# Side-chain requirements of a nanobody against ClpS

A tyrosine projecting from a helix marks the site considered here on the actinomycete ATP-dependent Clp protease adapter protein ClpS. All three complementarity-determining regions (CDRs) of the starting nanobody meet at its ring.

Target sequence: MACMTAPSPSPTEHVSPDTDEVTDPDTPWQAVVWNDPVNLMSYVTYVLQKIFNYPEPKATALMLDVHHKGKAAVSSGDKDTVEGHVAQLHTAGLWATMQRC

Starting nanobody: EVQLVESGGGLVQPGGSLRLSCAASGFTIENSFMSWVRQAPGKGLEWIGRILIFDFTLYNPSLKSLVTISRDNSKNTLYLQMNSLRAEDTATYYCAKDINRAYDSGDYLAAIEYWGQGTTVTVSS

A model of the two together, with the target as the first chain:
Amino acid sequence: MACMTAPSPSPTEHVSPDTDEVTDPDTPWQAVVWNDPVNLMSYVTYVLQKIFNYPEPKATALMLDVHHKGKAAVSSGDKDTVEGHVAQLHTAGLWATMQRC
Amino acid sequence: EVQLVESGGGLVQPGGSLRLSCAASGFTIENSFMSWVRQAPGKGLEWIGRILIFDFTLYNPSLKSLVTISRDNSKNTLYLQMNSLRAEDTATYYCAKDINRAYDSGDYLAAIEYWGQGTTVTVSS
Repeated sequence: MACMTAPSPSPTEHVSPDTDEVTDPDTPWQAVVWNDPVNLMSYVTYVLQKIFNYPEPKATALMLDVHHKGKAAVSSGDKDTVEGHVAQLHTAGLWATMQRC
Repeated sequence: EVQLVESGGGLVQPGGSLRLSCAASGFTIENSFMSWVRQAPGKGLEWIGRILIFDFTLYNPSLKSLVTISRDNSKNTLYLQMNSLRAEDTATYYCAKDINRAYDSGDYLAAIEYWGQGTTVTVSS
């Protein structure tokens, strides 16, 4: 899944009237889970279901992206929400970061 | 200070059942990876099983049919239920706190950062 925000506007294009990609409060943050060779695939799927209340097929698809593609964006939202998601993922023993996209 | 105090050991007849308890302090058991390990007299350490976050459990395949790991988060207490006990189950049983990394290798003992004192189970007529 590519970053869903538009590229950063150039300085001359910073007047973009839309500004949805650069609207700080509304620009989505993402929690990203990274492949950790010590993690069990079944545990990763289970954790995604528990933290995010995802159905098993969605959690499995995200886990397979982590395993095969090295990472997956597992949630998005405002900064405080995603900070909470990353904290829960860390407590569960997963390698996770957050990014603005 | 992290402390783990096992209890519930003792003498039990073959075929019997026993539940061991491990009272934890200094950390929240709900947010921790925990293990049970045993050591028979004169033998090495044998990892029994592990409970991860959200109660995801893993067991030593050779013991899986005999044991169940659970916890009561309101009492901050880990349990090991053992059934159909045999003489070879005589051992000192240890509760352990692991680092919070989900290993998929076979070296589960390497993850242990804190050990309890152990409780002794003797299976004998």

All structures and outcomes below are computed predictions, and real binding may differ. Each mutant is compared with the parent sequence, the best design at that point. Numbering is sequential along each chain and follows no antibody scheme. Target residues are marked as such, as in ClpS Tyr43, the tyrosine above; all others belong to the nanobody.

## 1. Positions 52, 102, 103 and 104

Leu52→Pro/Ala102→Arg/Tyr103→Arg/Asp104→Leu is predicted to weaken binding severely. In the parent sequence, Leu52 and Ala102 rest against ClpS Tyr43, while the backbones of Ala102 and Asp104 hydrogen-bond to those of ClpS Asn39 and Val38. The mutant cannot be placed reliably. Proline may distort CDR2, and the arginines may crowd the close approach of CDR3.

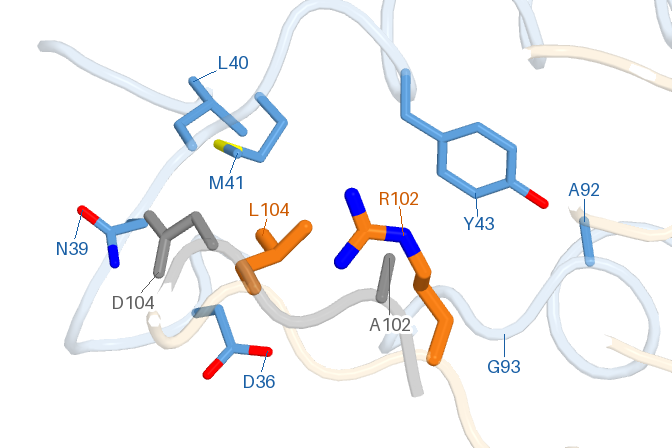
Ala102→Arg and Asp104→Leu near ClpS Asn39, Leu40 and Tyr43, with old side chains in gray, new ones in orange and target residues in blue. Only one of the repeated predictions is pictured each time, with dashes for its possible hydrogen bonds; only those that persist from model to model count as bonds in the text.

## 2. Positions 31, 52, 103 and 104

With Asn31→Ser/Leu52→Thr/Tyr103→Val/Asp104→Asn, predicted affinity decreases. Thr52 still meets ClpS Tyr43, but the shorter Ser31 in CDR1 only grazes ClpS Thr91, and position 104 loses its backbone hydrogen bond to ClpS Val38. Phe33 also leaves ClpS Tyr43, and the salt bridge from Arg101 to ClpS Asp36 breaks, suggesting a general loosening.

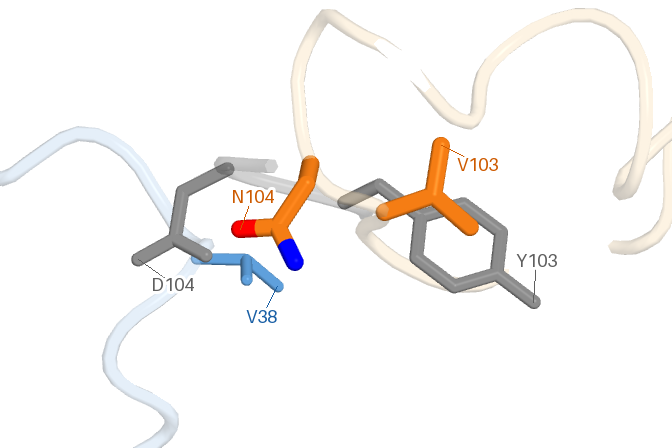
Asp104→Asn and Tyr103→Val beside ClpS Val38, with the old binder superimposed on the new pose.

## 3. Positions 52 and 102

Leu52→Met/Ala102→Pro is predicted to strengthen binding and becomes the parent sequence. Methionine, like leucine, lies against ClpS Tyr43. Pro102 keeps contact with that ring and adds packing against ClpS Asn39 and Gly93, while its backbone hydrogen bond shifts from ClpS Asn39 to Leu40. Proline plausibly fills the space between the target loops and stiffens CDR3, although this mutant does not separate the two mutations.

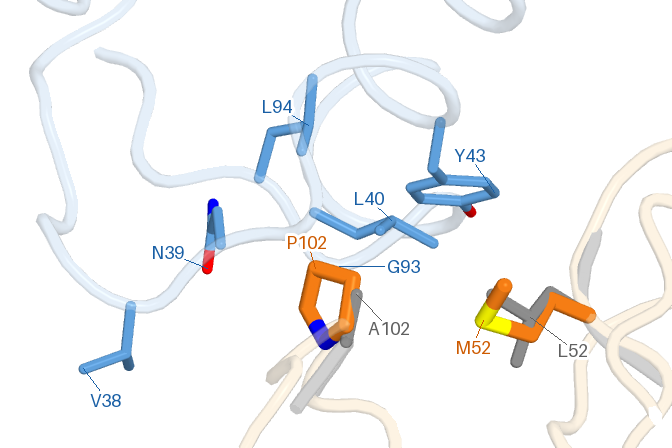
Ala102→Pro and Leu52→Met among ClpS Asn39, Leu40, Tyr43 and Gly93.

## 4. Positions 56 and 104

The Phe56→Tyr/Asp104→Gly mutant is superior by the score, and both mutations are carried forward. In CDR2, Tyr56 preserves the ring's contacts with ClpS Leu40, Ser42, Tyr43 and Tyr46 and adds a hydrogen bond to that serine, presumably through its hydroxyl. Gly104 gives up packing against ClpS Leu40 but retains the backbone bond to ClpS Val38, which needs no side chain.

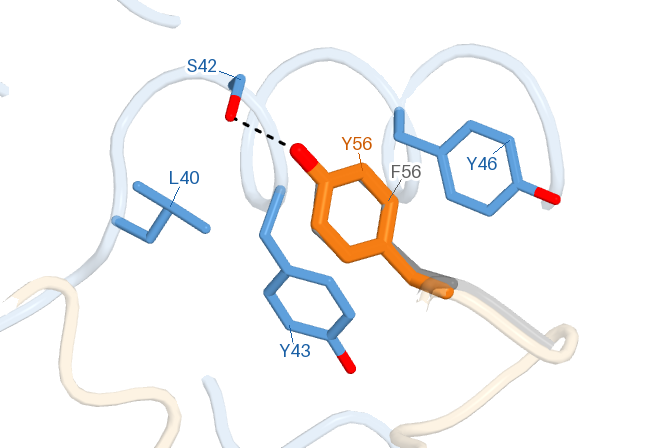
Phe56→Tyr with ClpS Leu40, Ser42, Tyr43 and Tyr46.

## 5. Positions 53, 54, 56 and 102

For Ile53→Arg/Phe54→Ala/Tyr56→Leu/Pro102→Thr, predicted binding is greatly reduced, and no dependable complex emerges. In the parent sequence, Ile53 covers ClpS Ala92, and Phe54 lies against ClpS Tyr46, Lys50 and Ile51. Removing two aromatic rings while adding a charge probably dismantles this largely nonpolar patch, and the loss of proline may compound the damage.

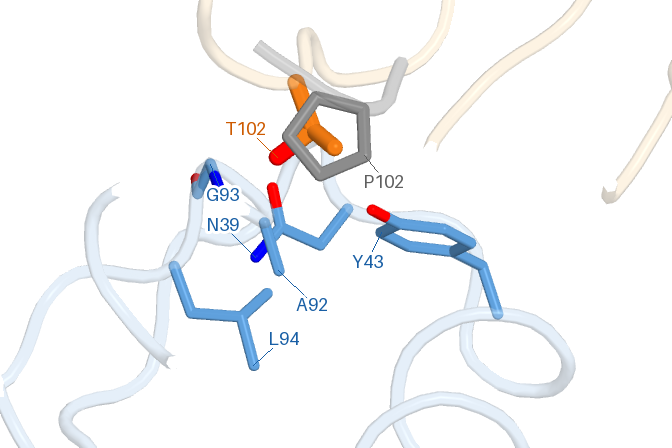
Pro102→Thr near ClpS Asn39, Tyr43 and Gly93, with the mutant superimposed on the earlier pose.

## 6. Positions 53, 54, 100 and 101

Ile53→Met/Phe54→Glu/Asn100→Ser/Arg101→Asn sharply lowers predicted affinity and leaves the binding mode uncertain. Glutamate would put a charge where Phe54 meets ClpS Tyr46 and Ile51, a likely penalty even with ClpS Lys50 nearby. The CDR3 mutations also endanger the hydrogen bond from Asn100 to the backbone of ClpS Thr91 and remove the charge that pairs with ClpS Asp36.

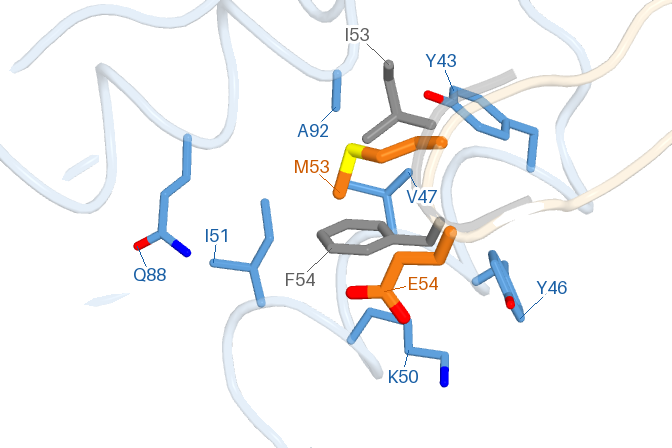
Phe54→Glu and Ile53→Met near ClpS Tyr46, Lys50, Ile51 and Ala92, with the mutant superimposed on the earlier pose.

## 7. Positions 56 and 103

Tyr56→His/Tyr103→Gly is far inferior by the score. The smaller histidine ring reaches ClpS Tyr43 and Tyr46 but loses ClpS Leu40 and Ser42, including the hydrogen bond. Gly103 only brushes ClpS Val38, on which the tyrosine rests. Leu58 also parts from ClpS Leu40, and Pro102 loses its backbone bond there, so the hold on this whole loop appears to slip.

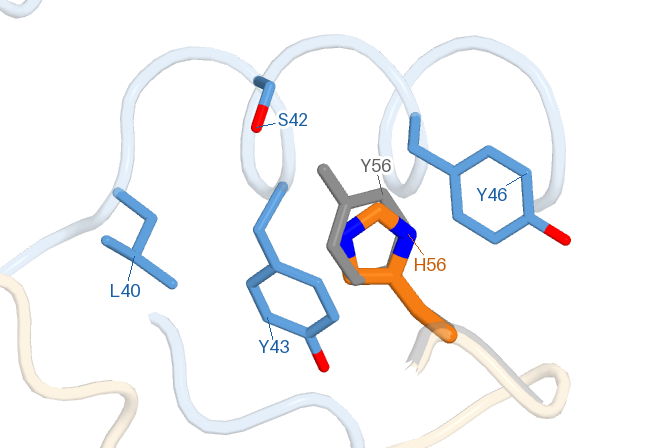
Tyr56→His with ClpS Leu40, Ser42, Tyr43 and Tyr46.

## 8. Positions 29 and 111

After Ile29→Leu/Ala111→Asp, predicted binding is essentially unchanged, and the parent sequence is retained. Neither position touches the target consistently, before or after mutation. Arg101 loses its salt bridge to ClpS Asp36 and its contact with ClpS Val38 at no evident cost, suggesting that these contribute little.

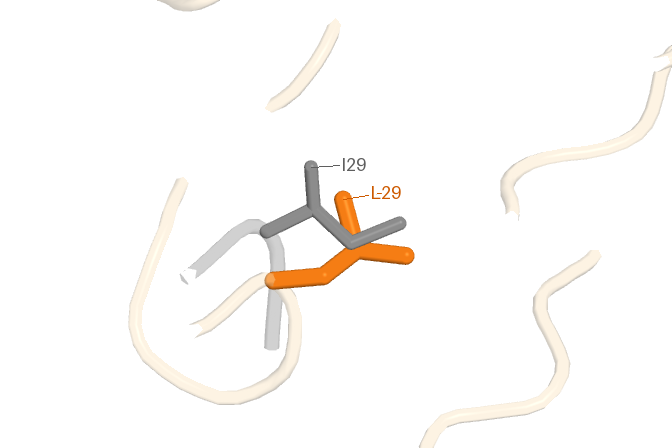
Ile29→Leu, with no target residue near enough to be drawn.

## 9. Positions 53 and 103

Ile53→Asn/Tyr103→Val is predicted to weaken binding greatly. Asn53 stays against ClpS Ala92 and gains a hydrogen bond to the backbone of ClpS Thr91, but Phe33 loses ClpS Ala92, and Val103 scarcely reaches ClpS Val38. A polar group must shed water to enter an interface, and the new bond may not repay both that cost and the lost packing.

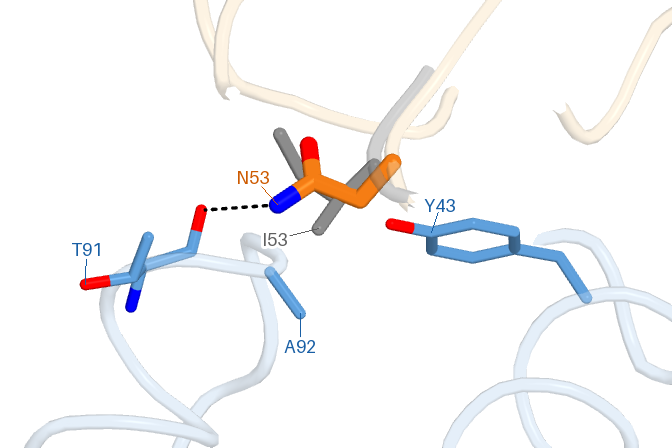
Ile53→Asn beside ClpS Tyr43, Thr91 and Ala92.

## 10. Positions 52 and 53

With Met52→Leu/Ile53→Val, predicted affinity decreases. The two positions keep their respective partners, ClpS Tyr43 and Ala92, while Phe54 gains ClpS Val47 and Pro102 loses ClpS Gly93. The shorter side chains may fill the space less well and shift how the nanobody sits.

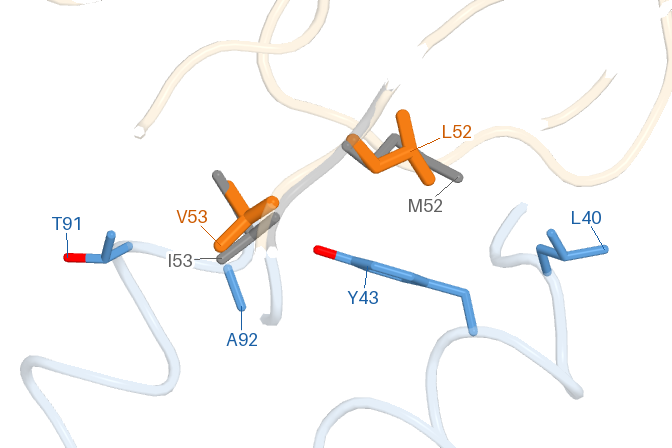
Ile53→Val and Met52→Leu near ClpS Leu40, Tyr43, Thr91 and Ala92.

## 11. Positions 53 and 58

Ile53→Met/Leu58→Tyr leaves predicted binding about the same and is not adopted. Met53 spans ClpS Thr91 and Ala92, and Tyr58 takes over the leucine's contact with ClpS Leu40. Both positions seem to accept other bulky, mostly nonpolar residues, which makes Met53 an unlikely main cause of the decline in mutant 6.

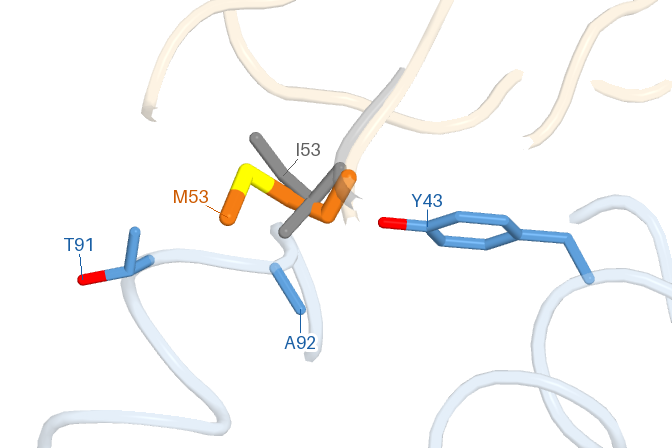
Ile53→Met beside ClpS Tyr43, Thr91 and Ala92.

## 12. Positions 101 and 103

The Arg101→Phe/Tyr103→Val mutant is inferior by the score. Phenylalanine cannot form the salt bridge to ClpS Asp36, and both new side chains make only glancing contact with ClpS Val38. Since mutant 8 loses the same bridge without penalty, the missing ring at position 103 may matter more.

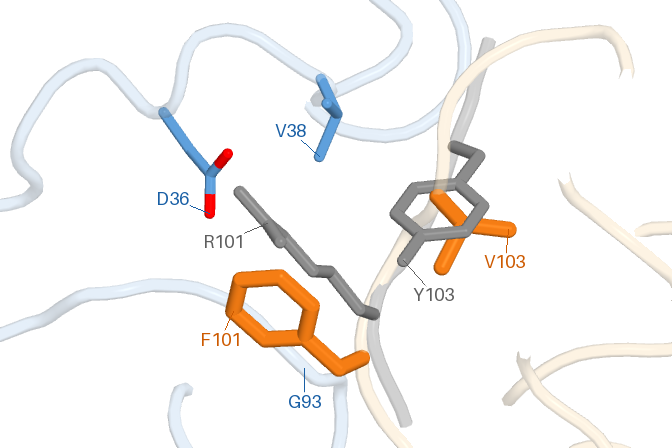
Arg101→Phe and Tyr103→Val with ClpS Asp36, Val38 and Gly93.

## 13. Positions 29, 103, 110 and 111

With Ile29→Leu/Tyr103→His/Ala110→Asp/Ala111→Asp, predicted affinity increases, and this mutant becomes the parent sequence. His103 lies against ClpS Val38 as the tyrosine does, the other mutated positions have no lasting target contact, and Arg101 disengages from ClpS Asp36 and Val38. These contacts do not explain the gain. The neutral result of mutant 8 points tentatively to His103, Asp110 or their combination.

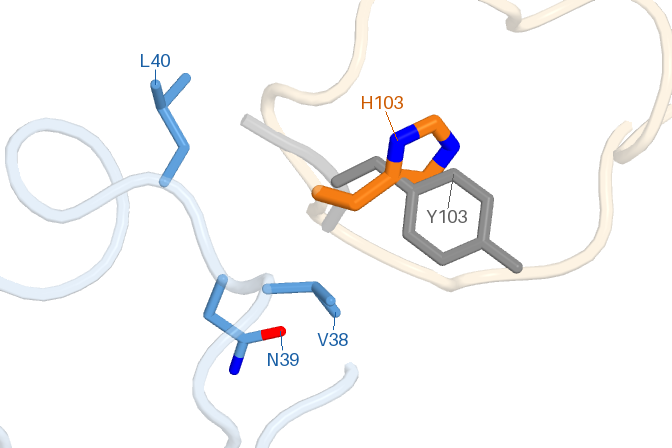
Tyr103→His beside ClpS Val38, Asn39 and Leu40.

## 14. Positions 52 and 56

Met52→Leu/Tyr56→Phe, which restores two starting residues, is predicted to weaken binding. Leu52 still touches ClpS Tyr43, but Phe56 lacks both the hydrogen bond to ClpS Ser42 and the contact with ClpS Leu40. Together with mutant 4, this suggests a useful role for the hydroxyl, although losing methionine may contribute.

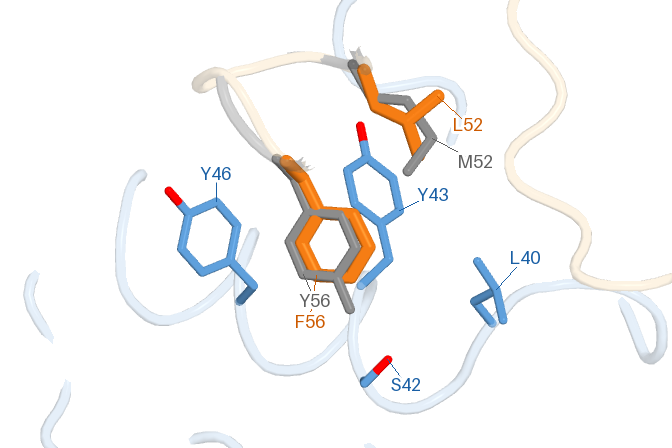
Tyr56→Phe and Met52→Leu with ClpS Leu40, Ser42, Tyr43 and Tyr46.

## 15. Positions 52 and 103

For Met52→Leu/His103→Tyr, predicted binding is strongly reduced. The mutated positions keep their partners, ClpS Tyr43 and Val38, and the losses fall on their neighbours. Ile53 leaves ClpS Thr91, while Pro102 loses its packing against ClpS Asn39 and its backbone bond to ClpS Leu40. Met52, His103 or both may therefore help to position the adjacent residues.

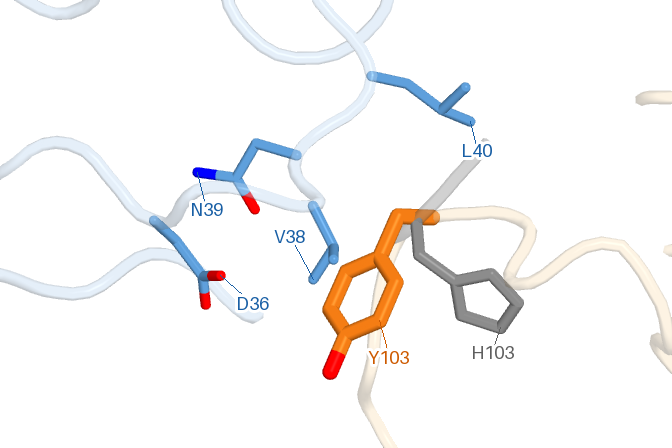
His103→Tyr near ClpS Asp36, Val38, Asn39 and Leu40.

## 16. Positions 100 and 102

Asn100→Gly/Pro102→Ala causes a large fall in predicted affinity. Gly100 loses the hydrogen bond to the backbone of ClpS Thr91. Ala102 keeps the backbone bond to ClpS Leu40 and the contact with ClpS Tyr43, but no longer fits against ClpS Asn39 and Gly93. Both mutations also free the backbone, probably making CDR3 more costly to order.

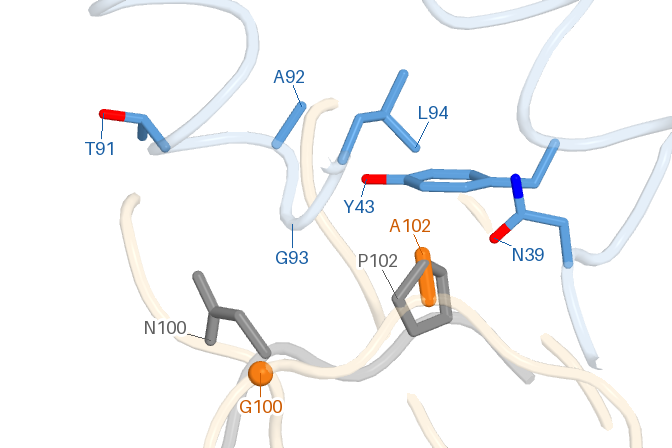
Pro102→Ala and Asn100→Gly among ClpS Asn39, Tyr43, Thr91 and Gly93.

## 17. Positions 53 and 56

Ile53→Thr/Tyr56→Gln is far inferior by the score. Thr53 keeps its packing and adds a hydrogen bond to ClpS Tyr43. However, Gln56 loses ClpS Leu40 and Ser42, and Phe54 loses its backbone hydrogen bond to ClpS Tyr46. As in mutant 9, an extra polar bond seems poor compensation for nonpolar bulk in CDR2.

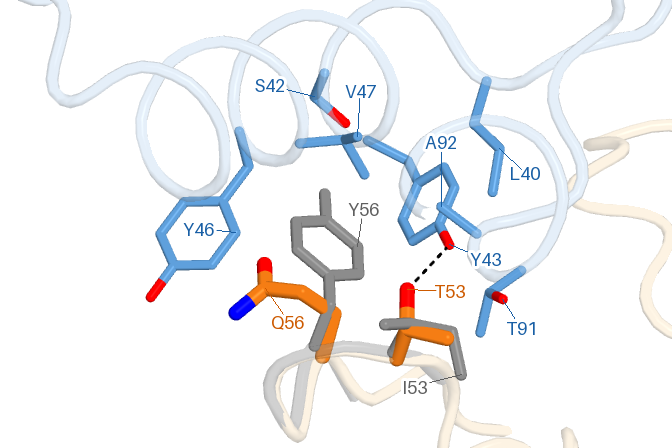
Ile53→Thr and Tyr56→Gln with ClpS Ser42, Tyr43, Tyr46 and Ala92.

## 18. Positions 31, 33, 56 and 102

Asn31→Phe/Phe33→Leu/Tyr56→Phe/Pro102→Tyr is predicted to weaken binding severely. Phe31 maintains contact with ClpS Thr91, but Leu33 withdraws from ClpS Tyr43 and Ala92. The hydrogen bonds from positions 56, 100 and 102 to ClpS Ser42, Thr91 and Leu40, respectively, all disappear. Tyr102 reaches ClpS Ala92 but leaves ClpS Asn39, and may be too large to let the backbones meet.

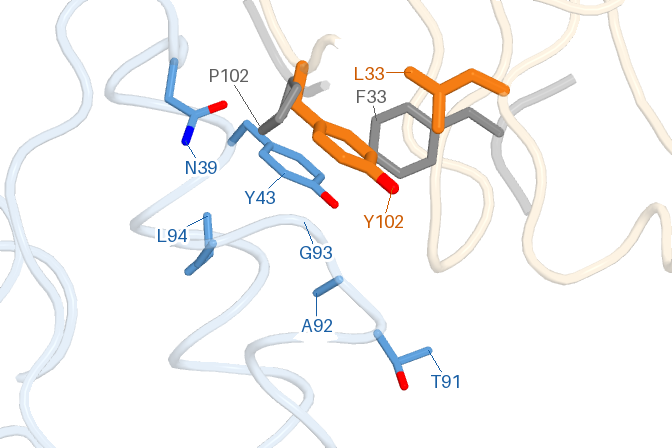
Pro102→Tyr and Phe33→Leu near ClpS Asn39, Tyr43, Ala92 and Gly93.

## The resulting design and what the site favors

Mutant 13 is the best design overall, with predicted binding far stronger than at the start. It carries Ile29→Leu/Leu52→Met/Phe56→Tyr/Ala102→Pro/Tyr103→His/Asp104→Gly/Ala110→Asp/Ala111→Asp.

Final nanobody: EVQLVESGGGLVQPGGSLRLSCAASGFTLENSFMSWVRQAPGKGLEWIGRIMIFDYTLYNPSLKSLVTISRDNSKNTLYLQMNSLRAEDTATYYCAKDINRPHGSGDYLDDIEYWGQGTTVTVSS

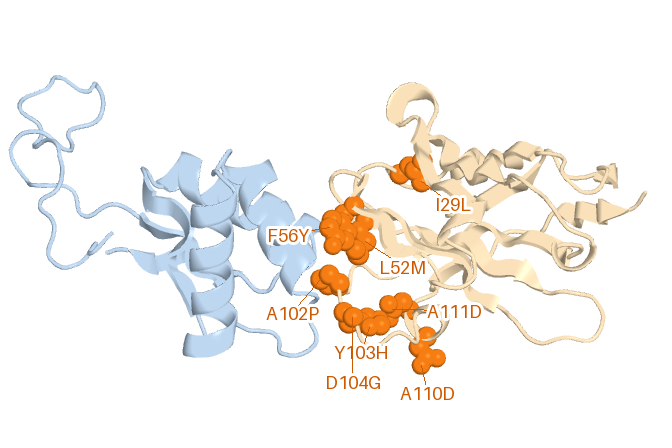
The final complex, with ClpS in pale blue, the nanobody in pale orange and side chains that differ from the start as orange spheres.

Because the mutations occur in groups, preferences at single positions remain inferences. On the target helices, the predictions favor a largely nonpolar surface. Aromatic Phe33 and flexible Met52 flank ClpS Tyr43, isoleucine or methionine at 53 covers ClpS Thr91 and Ala92, and Phe54 meets ClpS Tyr46, Lys50 and Ile51. Tyrosine is preferred at 56, where it combines broad ring packing with a hydrogen bond to ClpS Ser42. Position 58 accepts leucine or tyrosine against ClpS Leu40.

In CDR3, the predictions favor a close approach to the target backbone. Asn100 bonds to ClpS Thr91, compact Pro102 to ClpS Leu40 and Gly104 to ClpS Val38, with the His103 ring resting on that valine. The salt bridge to ClpS Asp36 appears dispensable.

The predictions disfavor designs that put polar or charged residues at 53 or 54, replace Tyr56, remove the Asn100 side chain, add a bulky residue at 102 or give up the ring at 103. At this site, a new hydrogen bond is expected to help only if the nonpolar packing around it is preserved.